The binder covers a surface of helices and loops, with aromatic, polar and charged side chains, on methylated-DNA--[protein]-cysteine S-methyltransferase, a DNA repair protein from Pseudomonadota.

Target sequence: MPDTTTPTPAQQAVWSVVAAIPRGRVMTYAEVADRAGLGRAARMVSSALRTAPAHMELPWQRVINSQGKISFPKDSAAYIKQYELLLGEGVVFTNGRINLKVFMAEAVIDEQLWAGFFK

Starting binder, a 74-residue minibinder: QPPLSKDEAINAAMRRLMGYMLDFLYLNFGDDEEAASSEAAIAEAYGGPDSPEMRELRRLMREASEELERILNQ

In silico complex, binder last:
Amino acid sequence: MPDTTTPTPAQQAVWSVVAAIPRGRVMTYAEVADRAGLGRAARMVSSALRTAPAHMELPWQRVINSQGKISFPKDSAAYIKQYELLLGEGVVFTNGRINLKVFMAEAVIDEQLWAGFFK
Amino acid sequence: QPPLSKDEAINAAMRRLMGYMLDFLYLNFGDDEEAASSEAAIAEAYGGPDSPEMRELRRLMREASEELERILNQ
């Protein structure tokens, strides 16, 4: 059997993508998969997030679903925790949704390009 | 090996729960990402067991959720 304790290149790619999401920005599961070179296979992201070493404090809160929503029931402790962390980072929810055009990590990259444009 | 801090334990528990939740949603809704992202689908993931595969996945989700609540209440 292959050594299942050694991180695969796919797992490491997902971890690198998630770790790079800036504070105050978000990314969807499908976009994380795409940037990790896995197509838009969101299921691969779930496995990688679950199996990351415990001491690796990935900014898991910055990963949300394709509707811009937290993927936990609104009355759950998990929802509240993710919501509080994102709110503390300056992410804004409108009717339970995050505006991906504003808060997606690629939007942050576009802002940097626009800032350079107006210099 | 030092024990996990509270923040590390929360991080680990949340990542486990996210992983199990996504596994449930995509097993039940497949490539229909909009349906898998709906509030109804998310609420259904916390329902009772259906099949042997779903029962085990829901058990793991319950365990991760209970652990999270324990840590948060310390």

All structures here are predicted, and the binding outcomes are computed from them rather than measured. Each round makes replacements in the template, the best binder so far. Residues belong to the binder unless marked as the target's.

Problem: What does G19N+Y20E do in the binder's first helix?

Solution: Predicted affinity falls sharply. In the template, G19 grazes target S46 and R50, and Y20 rests against target R50. The variant has no reliable pose, so crowding at 19 and lost aromatic packing at 20 remain guesses.

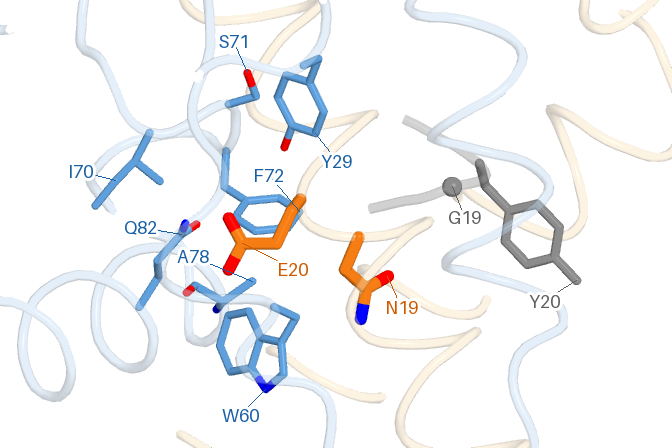
G19N+Y20E overlaid on the template's pose, with old side chains gray, new ones orange and target residues, including Y29, W60 and F72, blue. Dashes in these pictures mark polar contacts in a single prediction; some don't hold up in repeat predictions, and the text doesn't count them.

Problem: How does D23E, a longer acid on the same helix, fare?

Solution: Predicted affinity holds steady. D23 hydrogen-bonds to target S46 and forms a salt bridge with target R50, whereas E23 pairs with target R43. One charge partner apparently substitutes for another.

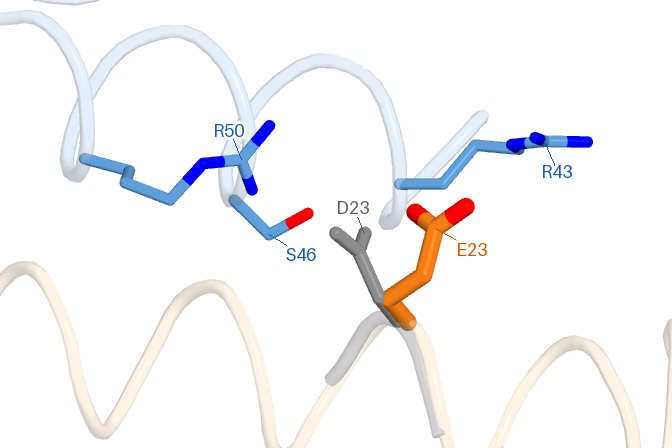
D23E beside target R43, S46 and R50.

Problem: What follows from E8M+Y26W, at opposite ends of that helix?

Solution: The pair is computed to be neutral. M8 removes a negative charge near target E57 and lies against target H55 and E57. At 26, the ring's contact shifts from target A42 to R43. The starting binder remains the template.

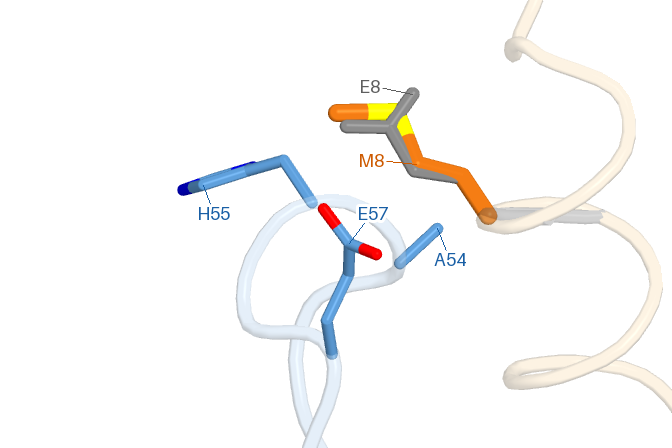
E8M beside target A54, H55 and E57.

Problem: And if E8R reverses the charge?

Solution: Binding is predicted to stay about the same. R8 turns a like-charge encounter with target E57 into a salt bridge, while E69 loses touch with target A77. Charge pairing here seems worth little, perhaps because water competes for it.

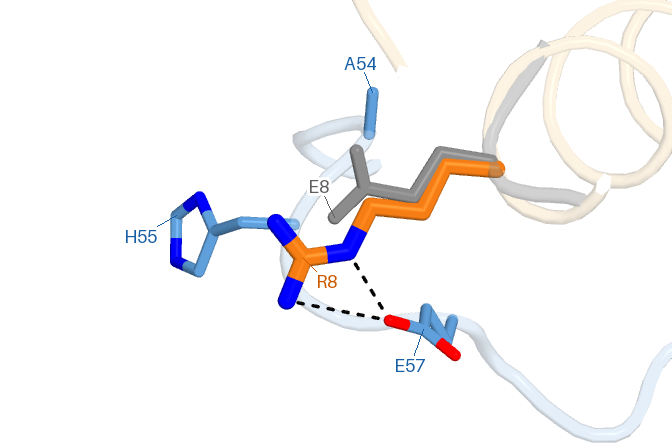
E8R beside target A54, H55 and E57.

Problem: What does I42Y do in the third helix?

Solution: The variant is predicted to bind more tightly and becomes the template. I42 touches target S71, F72 and P73; Y42 keeps only the proline. M14 takes over from I10 against target K81, and S37 loses its hydrogen bonds to target N65 and S66. Aromatic rings often pack well on proline, but these contacts do not clearly explain the gain.

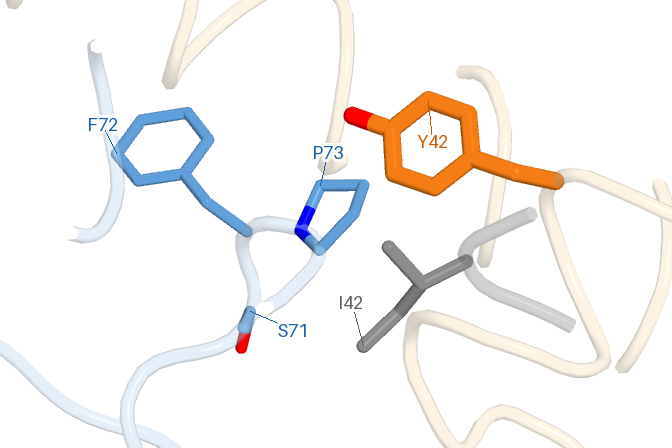
I42Y near target S71, F72 and P73, with the old binder overlaid on the new pose.

Problem: How does R15V fare in the middle of the first helix?

Solution: Predicted affinity is essentially unchanged. R15 hydrogen-bonds to the backbone of target L49, A52 and P53 and packs against target L49, A52, L58 and W60. Valine keeps only the packing with target L49 and W60, so a compact hydrophobe can apparently suffice.

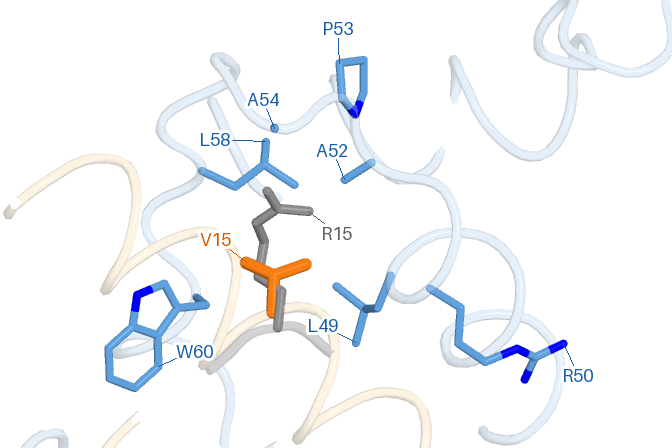
R15V among target L49, A52, P53, L58 and W60.

Problem: What about an aromatic ring there, R15F?

Solution: Predicted affinity falls. F15 keeps arginine's packing partners but loses its hydrogen bonds. Valine loses those too without penalty, so the rigid ring may be an awkward fit.

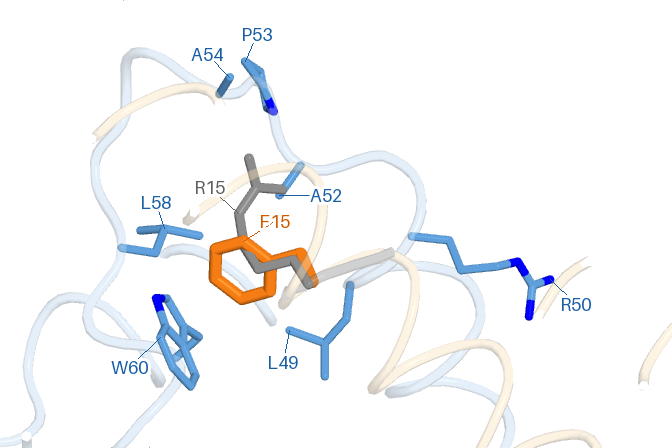
R15F among target L49, A52, P53, L58 and W60.

Problem: What happens when L22E puts an acid further along the first helix?

Solution: Predicted affinity rises, and L22E joins I42Y in the template. Glutamate keeps leucine's packing against target Y29 and S46 and adds a hydrogen bond to target S71, although D23 loses its bonds to target S46 and R50. This hydroxyl-lined patch plausibly suits a long side chain with a polar tip.

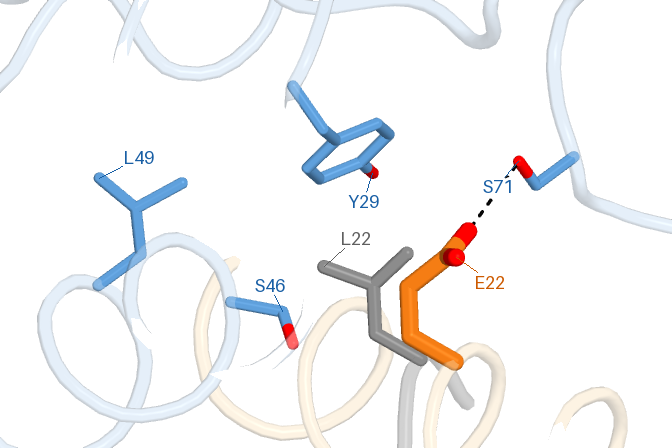
L22E among target Y29, S46, L49 and S71.

Problem: What does D23Y do next door?

Solution: The replacement is computed to be neutral. D23 now pairs with target R43, while Y23 finds no lasting partner. That salt bridge appears dispensable.

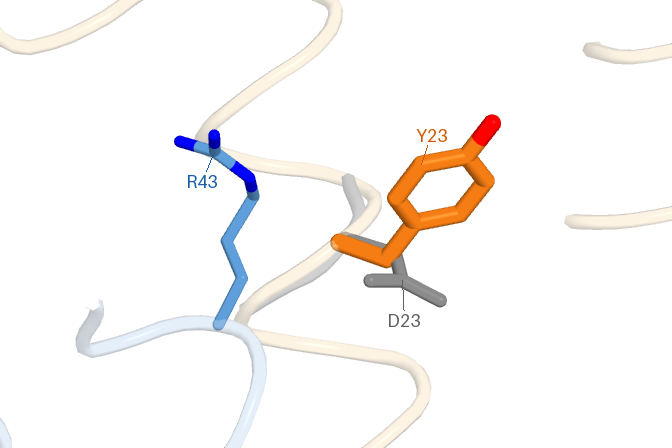
D23Y near target R43.

Problem: How does R15F fare with E22 present?

Solution: It is predicted to bind more weakly. The ring again preserves the packing but gives up the backbone hydrogen bonds, which now also reach target M56. P2 and L4 lose contact with target H55, suggesting that the ring unsettles the fit against this loop.

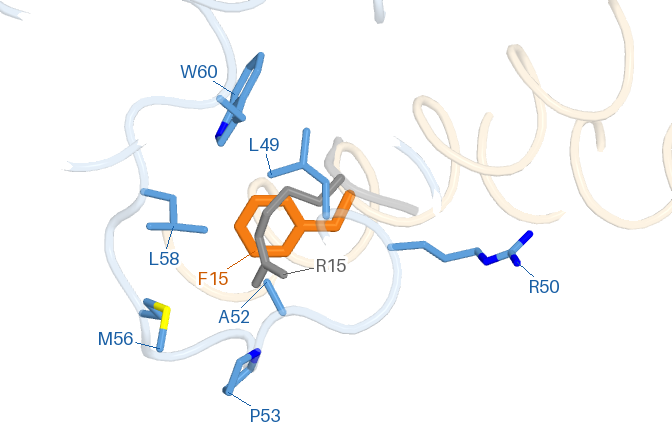
R15F among target L49, A52, P53, M56, L58 and W60.

Problem: What comes of R16Y, one position along?

Solution: The replacement is computed to be unfavorable. Both side chains lie against target R50, so the direct contact does not explain it. Elsewhere, M18 parts from target L49 and E34 from target Q67, perhaps reflecting a small shift.

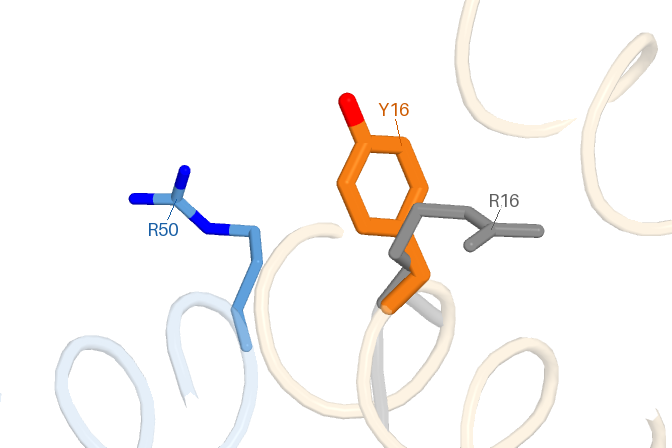
R16Y beside target R50.

Problem: What does shortening a side chain with E22A do?

Solution: Predicted affinity falls. Alanine only brushes target S46, losing the packing with target Y29 and the hydrogen bond to target S71. Together with the leucine comparison, this suggests that glutamate's polar tip, and perhaps its length, contributes.

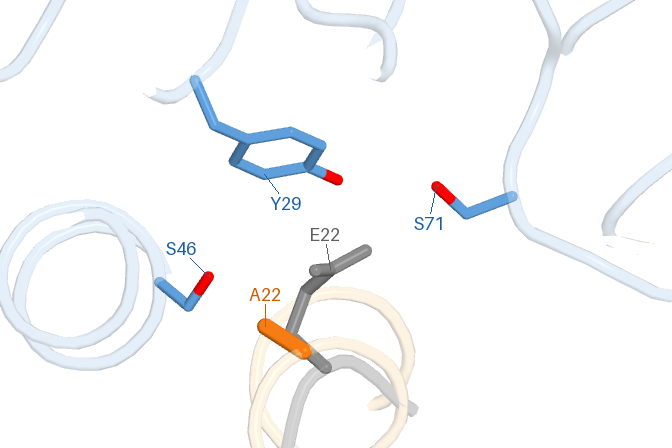
E22A near target Y29, S46 and S71.

Problem: How does E33T fare in the second helix?

Solution: The variant is predicted to bind more weakly. E33 hydrogen-bonds to both the side chain and backbone of target S66, whereas T33 merely grazes target Q67. Threonine is probably too short to reach the serine.

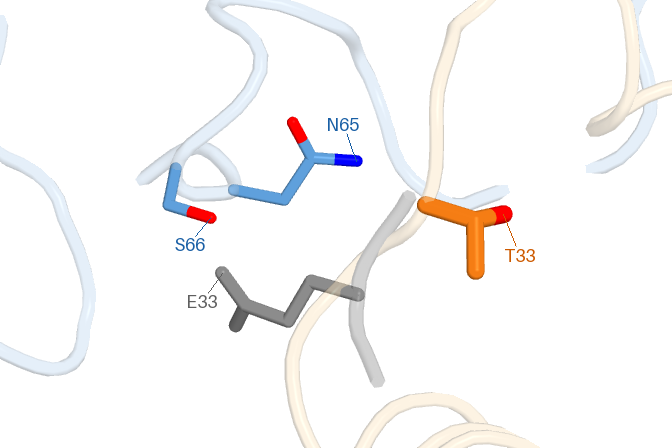
E33T near target N65 and S66.

Problem: What does a small polar residue, R15N, do in the first helix?

Solution: Predicted affinity falls steeply. Asparagine loses the backbone hydrogen bonds and packs only against target L49. Unlike valine and phenylalanine, it also loses target W60, so it seems to offer neither arginine's reach nor enough nonpolar surface.

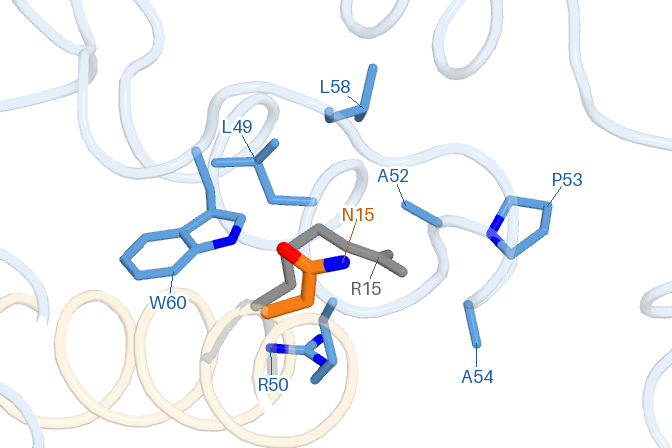
R15N among target L49, A52, P53, L58 and W60.

Problem: What follows from S5K+N11L, in the opening loop and first helix?

Solution: The pair is computed to be strongly unfavorable, and no dependable pose emerges. In the template, S5 only skims target E57, while N11 packs against target E57 and W60 and hydrogen-bonds to the backbone of target L58. Leucine's side chain cannot make that bond, a plausible cause, though neither replacement is tested alone.

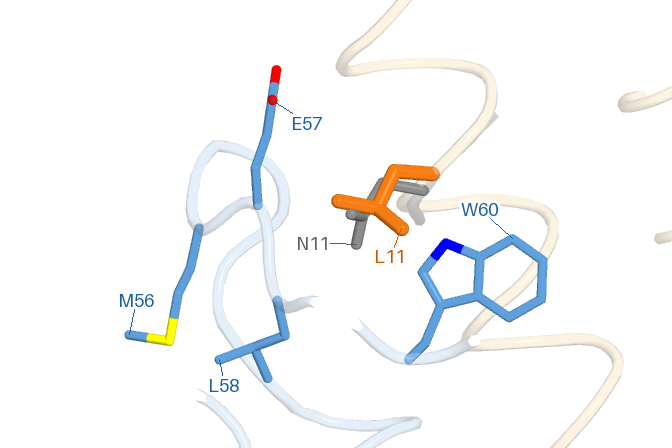
N11L overlaid on the template's pose near target M56, E57, L58 and W60.

Problem: What does Y42I+E69L do in the third and fourth helices?

Solution: Predicted affinity rises, and the variant becomes the template. The restored I42 only lightly touches target S71 and P73, where tyrosine packs against the proline. L69 rests on target A77, as glutamate does, and S37 gains a backbone hydrogen bond to target K69. Leucine may suit alanine's methyl group better, but the pair shares the credit.

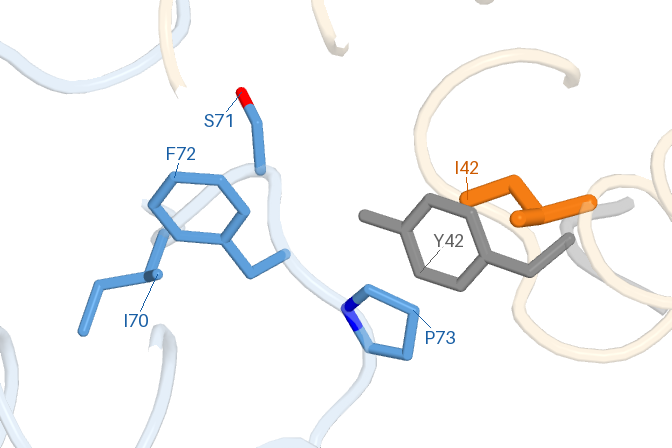
Y42I near target I70, S71, F72 and P73.

Problem: How does A12E+E33L fare across the first two helices?

Solution: The variant is predicted to bind much more weakly. E12 presses against target A54, which alanine barely reaches. L33 loses the hydrogen bond to target S66, and S37 loses its bond to target N65. The loss at 33 echoes E33T, but a charge beside target A54 may also cost something.

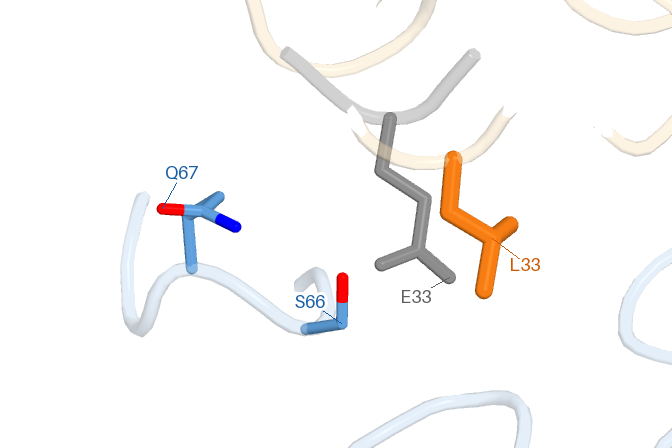
E33L near target S66 and Q67.

The best design overall carries L22E+E69L, with isoleucine back at 42. It has a confidently modelled interface and is predicted to bind much more tightly than the starting binder.

Final sequence: QPPLSKDEAINAAMRRLMGYMEDFLYLNFGDDEEAASSEAAIAEAYGGPDSPEMRELRRLMREASEELLRILNQ

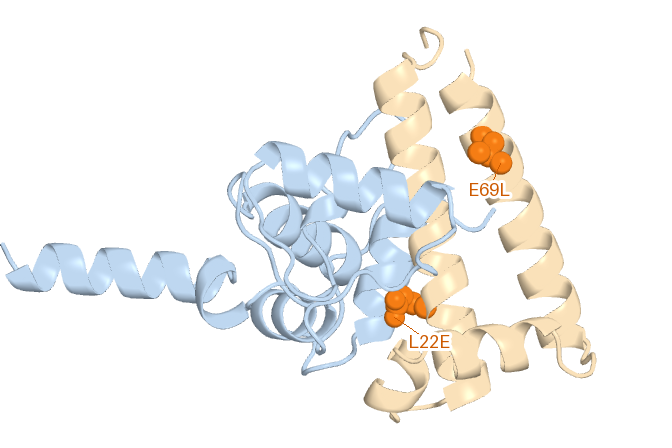
The final complex, with the target pale blue, the binder pale orange and side chains that differ from the start as orange spheres.

For this target, the predictions favor a first helix that lays M14, L17, M18 and M21 against target F72, with M14 and M18 also covering target W60, though these positions are never varied. Around that core they favor long polar side chains: R15 reaching the backbone of target L49, A52 and P53, E22 reaching target S71, and E33 reaching target S66. Valine is tolerated at 15. Leucine at 69, against target A77, is favored in combination with I42, while positions 8 and 23 appear permissive.

The predictions disfavor phenylalanine and especially asparagine at 15, tyrosine at 16, alanine at 22 and threonine at 33. They weigh heavily against G19N+Y20E, S5K+N11L and A12E+E33L as pairs, which makes keeping N11, A12, G19 and Y20 the cautious choice.